# Nanobody contacts at a charged, partly hydrophobic site on a pyrophosphokinase

A site that mixes hydrophobic side chains with acidic groups and several arginines poses a chemical problem: a binder must cover the nonpolar surface while compensating the polar groups from which it displaces water. Here that site belonged to 2-amino-4-hydroxy-6-hydroxymethyldihydropteridine pyrophosphokinase, a folate biosynthesis enzyme, from Candidatus Kinetoplastibacterium. The binder was a 119-residue nanobody.

Target sequence: MDNVKTYISLGSNQGNSLKNIEEVIKYLKNVFIRTNCKTSRIYLTEPINADGPYFVNAVMQIYLNMEPFALLKKIQETENIFGRIRSYKNAPRTMDIDILLYGQKIIQHQNLIIPHPRMHERLFVLKPLQDIDMYLEIPNHGKINLLIDKINNQKISVIK

Starting nanobody: EVKLVESGGGLVQPGGSLRLSCAASGFIFSLDEMGWYRQTPGKQRDLVADINTNGQTNYGDSVKGRFTISRDNTKNTVYLQMNSLKPEDTAVYYCARIVKPLRELETYWGQGTQVTVSS

Structure prediction before any mutation:
Amino acid sequence: MDNVKTYISLGSNQGNSLKNIEEVIKYLKNVFIRTNCKTSRIYLTEPINADGPYFVNAVMQIYLNMEPFALLKKIQETENIFGRIRSYKNAPRTMDIDILLYGQKIIQHQNLIIPHPRMHERLFVLKPLQDIDMYLEIPNHGKINLLIDKINNQKISVIK
Amino acid sequence: EVKLVESGGGLVQPGGSLRLSCAASGFIFSLDEMGWYRQTPGKQRDLVADINTNGQTNYGDSVKGRFTISRDNTKNTVYLQMNSLKPEDTAVYYCARIVKPLRELETYWGQGTQVTVSS
Repeated sequence: MDNVKTYISLGSNQGNSLKNIEEVIKYLKNVFIRTNCKTSRIYLTEPINADGPYFVNAVMQIYLNMEPFALLKKIQETENIFGRIRSYKNAPRTMDIDILLYGQKIIQHQNLIIPHPRMHERLFVLKPLQDIDMYLEIPNHGKINLLIDKINNQKISVIK
Repeated sequence: EVKLVESGGGLVQPGGSLRLSCAASGFIFSLDEMGWYRQTPGKQRDLVADINTNGQTNYGDSVKGRFTISRDNTKNTVYLQMNSLKPEDTAVYYCARIVKPLRELETYWGQGTQVTVSS
């Protein structure tokens, strides 16, 4: 299971969200320093319920020699590192990291579902994915350019 | 099929102690954040305590210093040690598995266990 093309989503809506995204990208590039890695542009996006602060989002493509559950553990460790702002009691985490795709695998586990079950409905995932691979196809959902065309009610803009 | 089974509730006098347990199955327990919530009739469920995969904890303001959440990943069990109980702590206590897929919060609940603090 060598050199698997993997996509992860990064999101932050607490503290200095842009800085948080830039720092986690830098951190993950160092964790995966000897792999092929691409990063999307960074986006400002509305919360899904129209409540709360805006999010900053990005996507990374990483070619990995790491099993999917080992990757899950690694991203949880990363979220915990970047979630130290929890010192404000009951505060939400400042960093959300989700596995979107792991090669062409389909995984249906209570702790891990791949393709991510909601990725095909979210511009904050699809637009960054398009930056990296314009013709990417999500197993069982189709090409991302067609999925993007169907979504009319989510505001998104590029920051960087 | 995720299952969360609470135990350890009951009737206790003010100032007393109880230890709640929640046995978890149907998922890899060590990979998820766990918590305890409580609910009185006619009110929403309130956070009592949560604990992440690294053992970091948070507490509701009304229980700080009196309650302690812990987890044993070898037994797939989360605990709530409740000390110095007050009548205001009377509620149904729910074990929770907390998941945040793509910025959304999903919570899976146990059946609840009744805690009653009264003379």

Every structure and binding outcome described here was computed rather than measured. Numbering runs sequentially along each chain, following no antibody scheme, and residues belong to the nanobody unless assigned to the target. Each round applied swaps to the baseline, the best design up to that point.

## CDR3 and the flanking binding loops

Round 1 combined Asn58→Tyr and Lys100→Arg. Asn58 in CDR2 grazed target Arg86, while Lys100 in CDR3 lay near the like charge of target Arg93. The variant was predicted to bind more avidly than the starting design and became the baseline. Tyr58 rested against target Arg86, and Arg100, although near target Arg86 and Arg93, hydrogen-bonded to the target backbone at Asn90 and Ala91. Either gain may have offset the repulsion and the lost contact between Leu102 and target Met119.

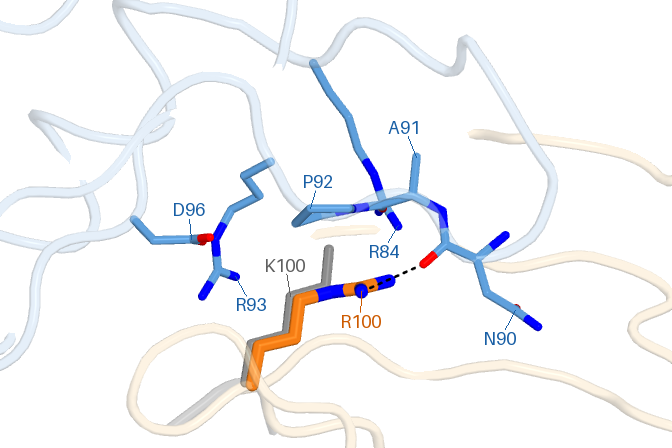
Lys100→Arg, with the old side chain gray, the new one orange, and target residues including Asn90, Ala91 and Arg93 blue. These views use one predicted model apiece and draw its polar contacts as dashes; a bond that most other predictions lack is treated as absent in the text.

Round 2 introduced Gly26→Thr, Ile28→Leu and Arg100→Trp. In CDR1, Gly26 brushed target Gln110 and Ile28 lay against target Phe69, His109 and Asn111, while Arg100 bonded to the target backbone. Together the swaps were predicted to be strongly affinity-reducing. No reliable complex emerged, leaving the cause unresolved.

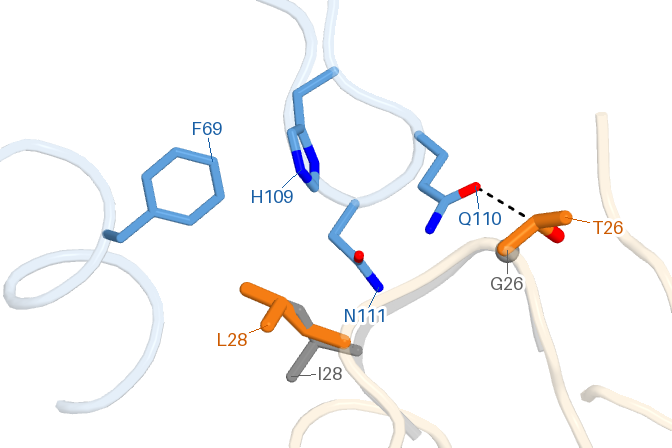
Ile28→Leu and Gly26→Thr beside target Phe69, His109, Gln110 and Asn111.

Round 3 paired Leu31→Ser with Leu105→Ser. Leu31 in CDR1 contacted target Gln76 and Asn111, and Leu105 in CDR3 met target Asn90. For predicted binding, the pair was highly detrimental. The nanobody could not be placed with confidence, perhaps because serine supplied too little nonpolar surface at one or both positions.

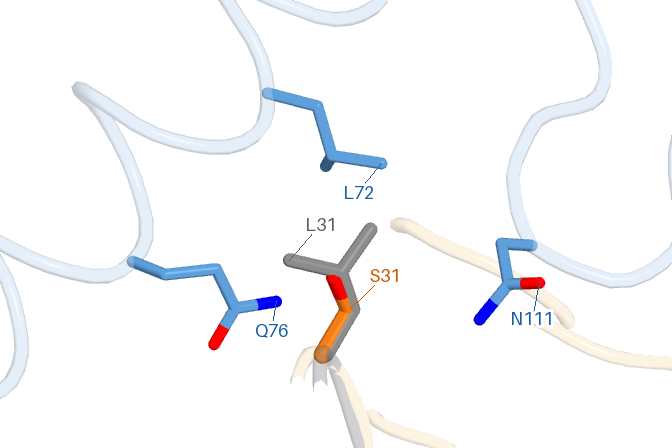
Leu31→Ser laid onto the earlier design's pose, with target Leu72, Gln76 and Asn111.

Round 4 made the single swap Leu102→His in CDR3. The leucine nestled among target Asp98, His116, Arg118, Phe124 and Val125, its backbone hydrogen-bonded to that aspartate. The variant was expected to bind less avidly than the baseline. Histidine added a side-chain hydrogen bond to target Asp98 but lost the packing against target Arg118 and Val125, suggesting that a polar bond did not repay the loss of aliphatic fit.

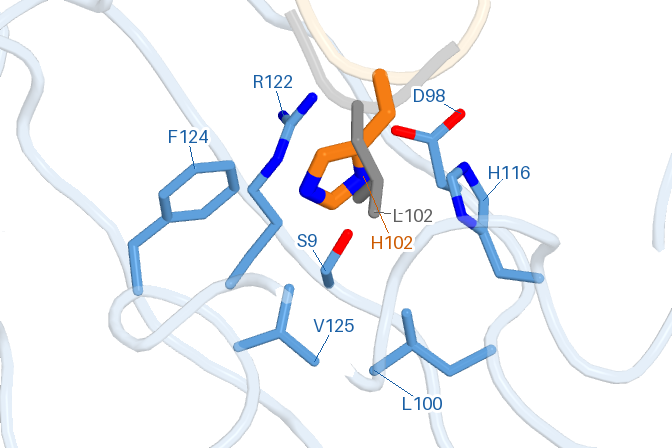
Leu102→His among target Asp98, His116, Phe124 and Val125.

Round 5 combined Tyr58→Asn with Glu106→Arg. Tyr58 leaned on target Arg86, and Glu106 in CDR3 formed a salt bridge with target Arg118. The change was modelled as affinity-reducing. Asn58 held no lasting contact, and Arg106 put a positive charge beside target Arg118. Lost packing and new repulsion were both plausible causes.

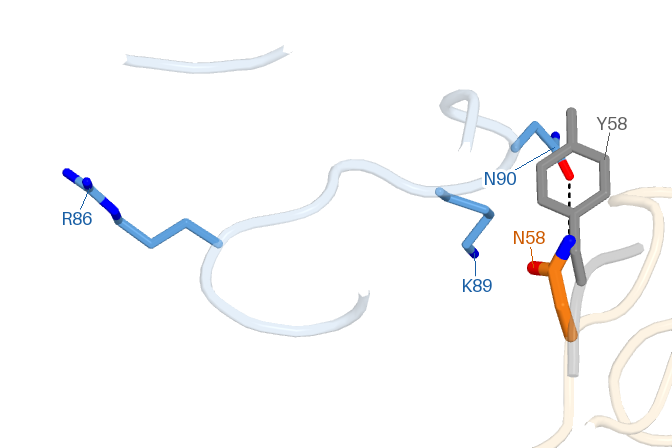
Tyr58→Asn near target Arg86, Lys89 and Asn90.

Round 6 made Ile28→Gln and Arg103→Met. Ile28 covered the patch around target Phe69. Arg103 in CDR3 hydrogen-bonded to target Thr45, Asn57 and the Glu46 backbone, and lay against target Phe55 and Phe124. The pair was computed to be severely detrimental to binding and gave no dependable pose. Methionine cannot donate arginine's hydrogen bonds and glutamine is more polar than isoleucine, so either could have been responsible.

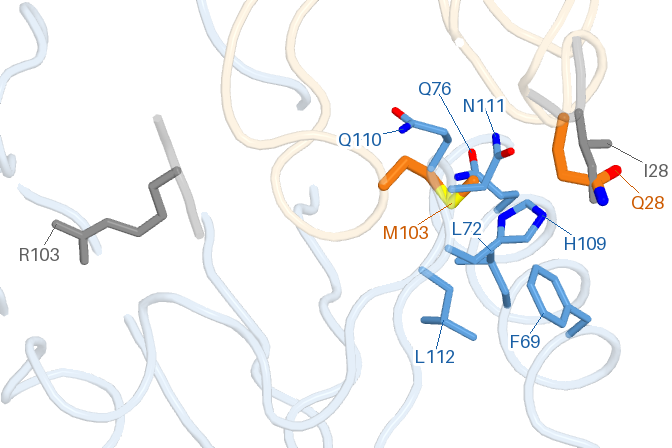
The Arg103→Met, Ile28→Gln variant laid onto the earlier pose, with target Phe69, His109 and Asn111.

## CDR1 and the target loop around Asn111

Round 7 tested Asp32→Ser, where the aspartate hydrogen-bonded to target Asn111. The variant was predicted to bind more avidly and became the baseline. Serine kept that bond, while Leu31 gained contact with target Lys73 and Asn52 bonded to target Asn80. A small neutral hydroxyl probably made the same interaction at a lower cost in shed water, and may have let neighbouring residues settle closer.

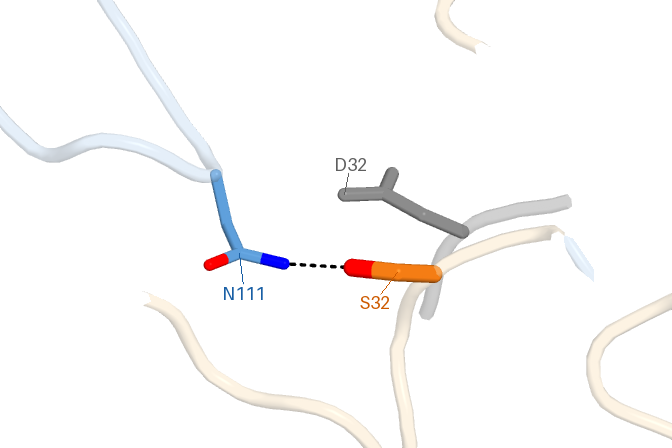
Asp32→Ser beside target Asn111.

Round 8 introduced Gly26→His and Phe27→His. Both original residues skimmed target Gln110, and Phe27 also brushed target Asn111. The change was predicted to reduce affinity sharply, and no trustworthy complex resulted. Such faint contacts did not explain the loss, although either residue might have supported the shape of CDR1.

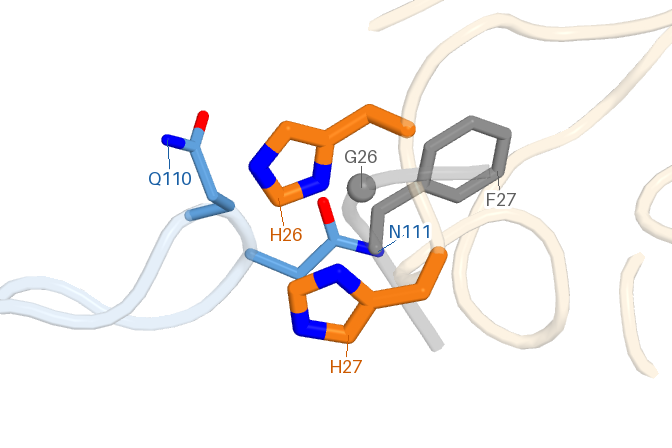
Gly26→His and Phe27→His near target Gln110 and Asn111.

## The middle of CDR3 and its surroundings

Round 9 combined Asn54→Asp, Tyr58→Val and Leu102→Val, at positions touching target Asn80, Arg86 and the pocket around Phe124, respectively. For modelled binding, the set was highly detrimental. Asp54 added a hydrogen bond to target Asn80 and Val58 still met target Arg86, but Val102 no longer reached target Arg118 or Val125. The shortened residue 102 was a plausible cause, though this round did not isolate it.

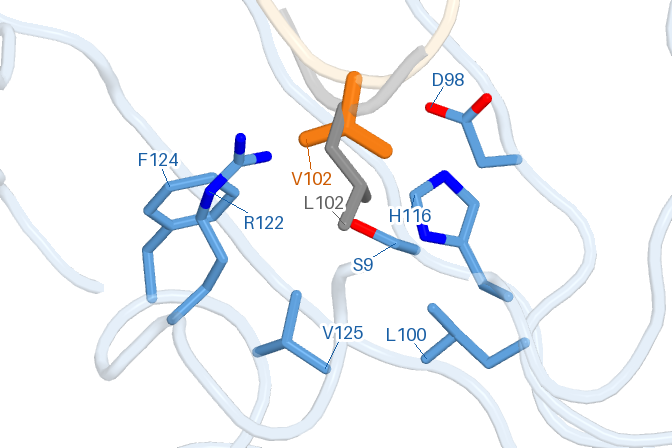
Leu102→Val among target Asp98, His116, Phe124 and Val125.

Round 10 made Arg97→Tyr and Arg103→Lys. Arg97 hydrogen-bonded to the backbone of target Gln110, and Arg103 to target Thr45, Glu46 and Asn57. The variant was expected to bind far less avidly than the baseline. Tyr97 merely rested on target Gln110, while Lys103 exchanged the arginine's network for a salt bridge with target Asp96. Keeping the charge thus did not preserve the contacts, although either swap could have caused the decline.

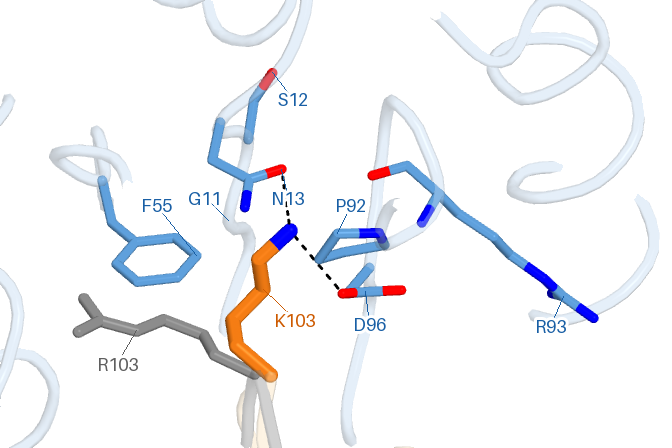
Arg103→Lys with target Gly11, Phe55 and Asp96.

Round 11 paired Phe27→Asn with Pro101→Phe. Phe27 lightly touched target Gln110 and Asn111, as Pro101 did target Asp98, His116 and Arg118. The pair was computed to be strongly affinity-reducing. Phe101 lay against target His116 and Pro117, but Asn27 had no stable partner, Ile28 lost target Phe69 and its bond to target Asn111, and Arg97 lost its bond to target Gln110. The new packing apparently could not compensate.

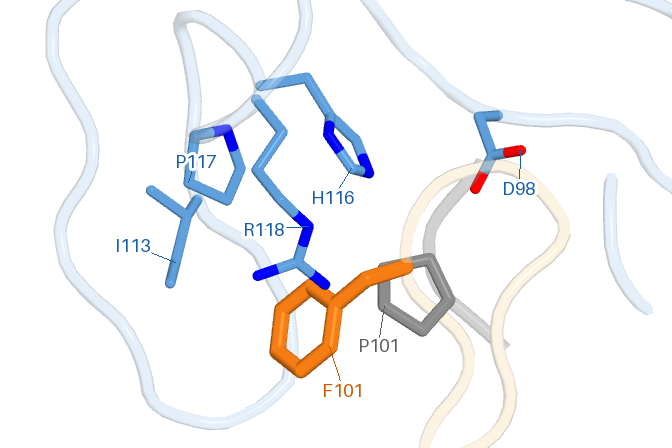
Pro101→Phe beside target His116, Pro117 and Arg118.

Round 12 introduced Asn54→Arg and Glu104→Asp. Asn54 contacted target Asn80, and Glu104 formed salt bridges with target Arg118 and Arg122. The swaps were predicted to be detrimental to binding. Both replacements retained those interactions, so the contacts offered no clear explanation.

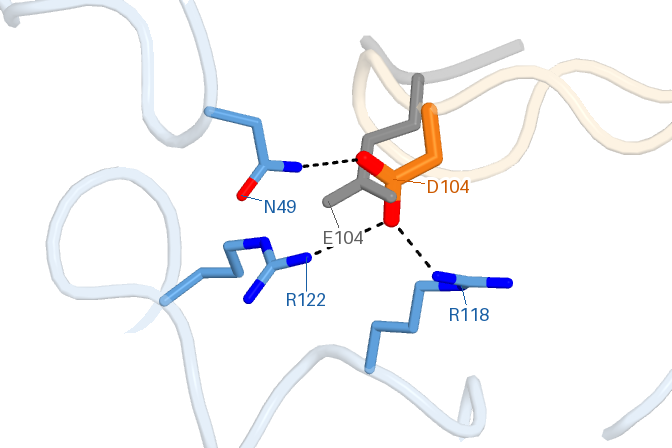
Glu104→Asp with target Asn49, Arg118 and Arg122.

Round 13 combined Arg97→Ser, Arg100→Tyr and Leu102→Glu, whose original residues met target Gln110, Arg93 and the pocket around Phe124, respectively. The variant was modelled as binding far less avidly than the baseline. The nanobody shifted, Ser97 held no contact, and Tyr100 settled against target Ile113 and its neighbours. Glu102 paired with target Arg118 and Arg122 but lay near the like charge of target Asp98 and left target Phe124 and Val125. Arg103 also lost its bonds to target Thr45 and Glu46. The new salt bridges seemed a poor exchange for the original fit.

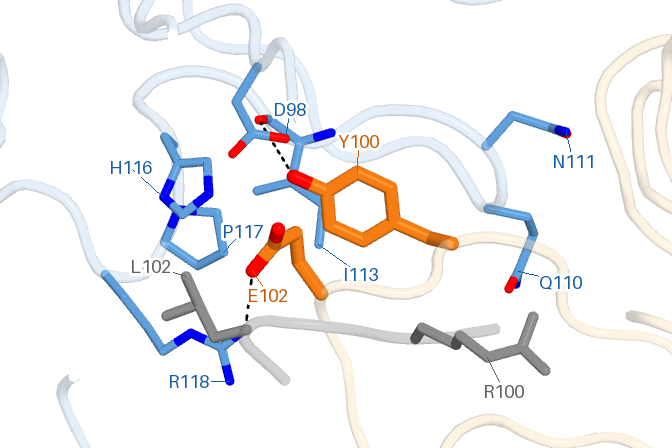
Leu102→Glu and Arg100→Tyr, with the old binder laid onto the new pose, near target Asp98, Ile113 and Arg118.

Round 14 applied Leu102→Val alone, in that same pocket. It was predicted to be a strongly affinity-reducing swap. Valine kept target Asp98 and Phe124 but lost target His116, Arg118 and Val125. Hydrophobicity alone therefore appeared insufficient without leucine's reach and shape, and this swap could have accounted for the result of round 9.

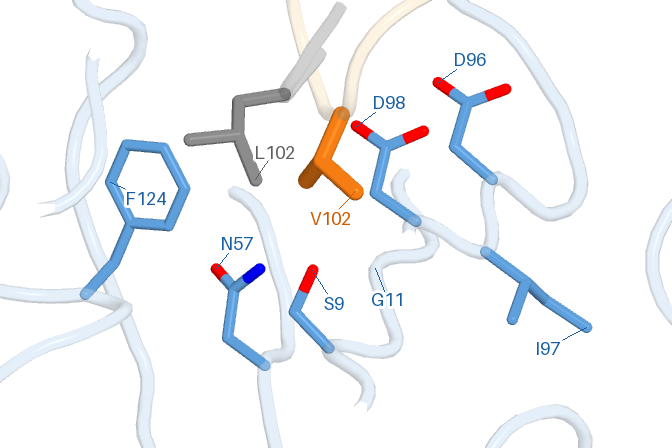
Leu102→Val with target Ser9, Asp98 and Phe124.

## CDR1 and CDR2 around the target helix

Round 15 made Ile28→Thr and Tyr58→Thr. Ile28 lay against target Phe69, His109 and Asn111, and Tyr58 against target Arg86. For computed binding, the pair was highly detrimental. Thr28 kept only a backbone hydrogen bond to target Asn111, and Thr58 scarcely reached target Arg86, which also lost its salt bridge with nanobody Asp50. Threonine was probably too small or too polar at one or both positions.

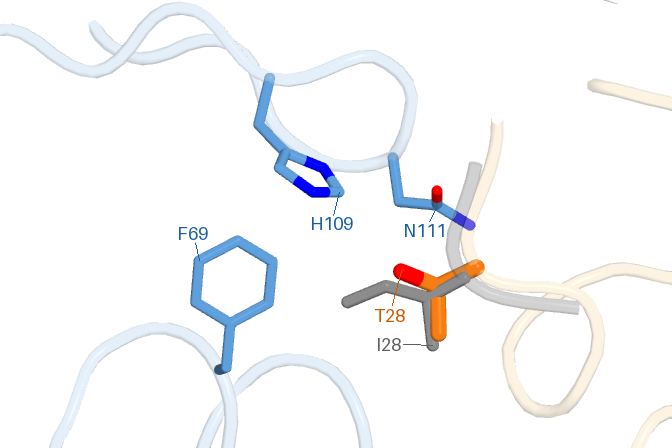
Ile28→Thr beside target Phe69, His109 and Asn111.

Round 16 introduced Leu31→His, Asn52→Pro and Thr53→Gln. Leu31 met Lys73 and Gln76 of the target helix, and both CDR2 residues hydrogen-bonded to target Asn80. The variant was expected to bind far less avidly than the baseline, and its placement was uncertain. Proline lacks asparagine's hydrogen-bonding groups and restricts the backbone, but any of the three swaps might have disturbed this surface.

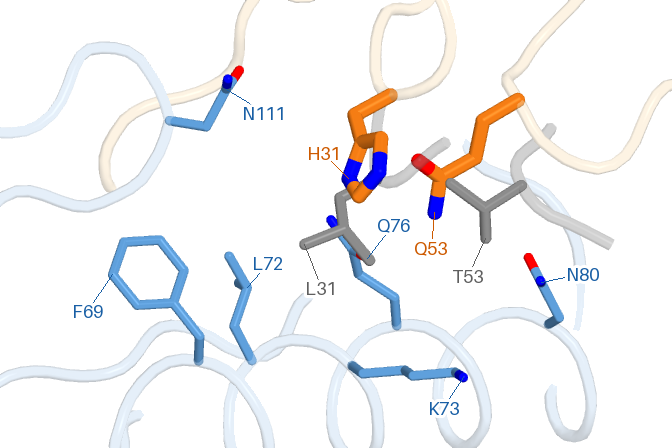
Leu31→His and Thr53→Gln near target Lys73, Gln76 and Asn80.

Round 17 paired Gln56→Arg with Thr107→Ile. Gln56 in CDR2 rested on target Arg84, whereas Thr107 in CDR3 had no persistent target contact. The change was predicted to be affinity-enhancing and was carried forward. Arg56 bonded to the backbone of target Asn80, Phe27 met target Gln110, and the Leu31 backbone bonded to target Asn111, although Thr53 lost its bond to target Asn80. Ile107 remained without a partner, so any contribution from it was presumably indirect.

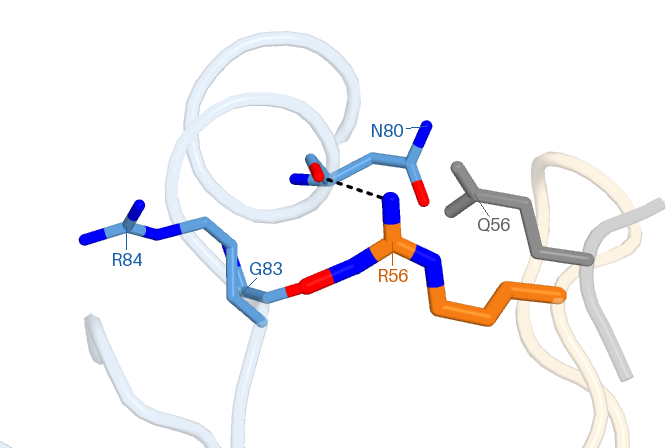
Gln56→Arg with target Asn80, Gly83 and Arg84.

Round 18 combined Asn54→Ser, Arg56→Gln and Pro101→Ala. Asn54 and Arg56 both engaged target Asn80, while Pro101 lay against target Arg118. For predicted binding, the set was beneficial, and it became the baseline. Ser54 and Thr53 hydrogen-bonded to target Asn80, and Leu102 regained target Met119. Gln56 and Ala101 made only glancing contacts, and Glu106 lost its salt bridge. Better hydrogen bonding or a more relaxed CDR3 could explain the gain, and Arg56 was evidently dispensable in this setting.

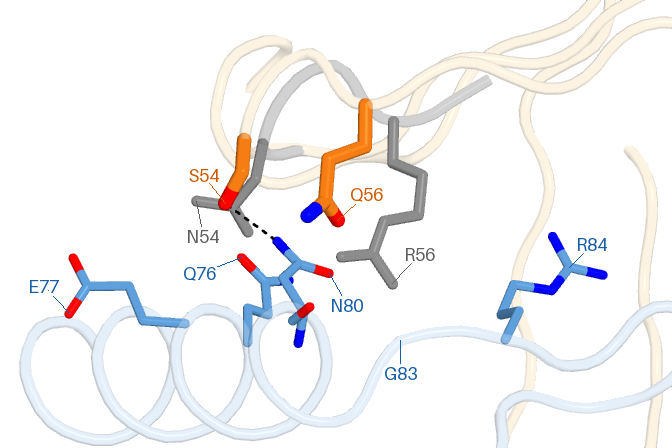
Asn54→Ser and Arg56→Gln near target Gln76, Asn80 and Arg84.

## The assembled interface

The round 18 design was the best overall, with a confidently modelled interface and predicted binding far better than that of the starting nanobody. It carried Asp32→Ser, Asn54→Ser, Asn58→Tyr, Lys100→Arg, Pro101→Ala and Thr107→Ile.

Final nanobody: EVKLVESGGGLVQPGGSLRLSCAASGFIFSLSEMGWYRQTPGKQRDLVADINTSGQTYYGDSVKGRFTISRDNTKNTVYLQMNSLKPEDTAVYYCARIVRALRELEIYWGQGTQVTVSS

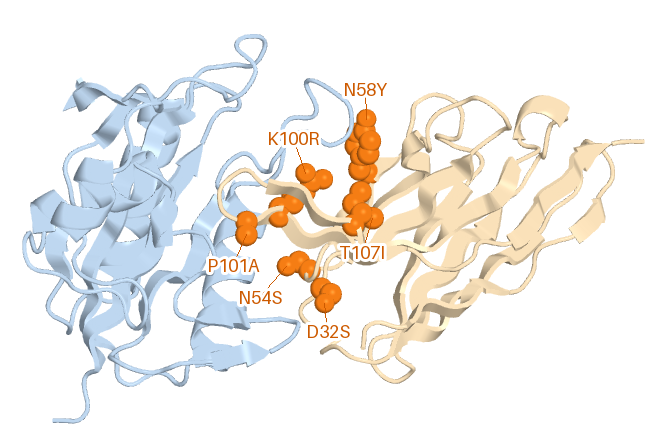
The whole final complex, with the target pale blue, the nanobody pale orange, and side chains that differ from the start as orange spheres.

The predictions favored an interface centred on CDR3. Leucine suited position 102, reaching target Phe124 and Val125, and outperformed both histidine and valine in single swaps. Beside it, the favored designs kept Arg103 bonded to target Thr45, Glu46 and Asn57, Glu104 paired with target Arg118 and Arg122, and Arg97 bonded to target Gln110.

Around this core, the predictions favored aliphatic side chains at 28 and 31, a neutral serine at 32, compact hydrogen-bonding residues at 52 to 54 facing target Asn80, and tyrosine at 58 against target Arg86. Only positions 32 and 102 were varied alone, so the other preferences were less certain. The predictions argued against shortening residue 102 or making it polar, placing polar groups at the hydrophobic CDR1 contacts, setting a positive charge at 106 beside target Arg118, and trading established packing or hydrogen-bond networks for new salt bridges.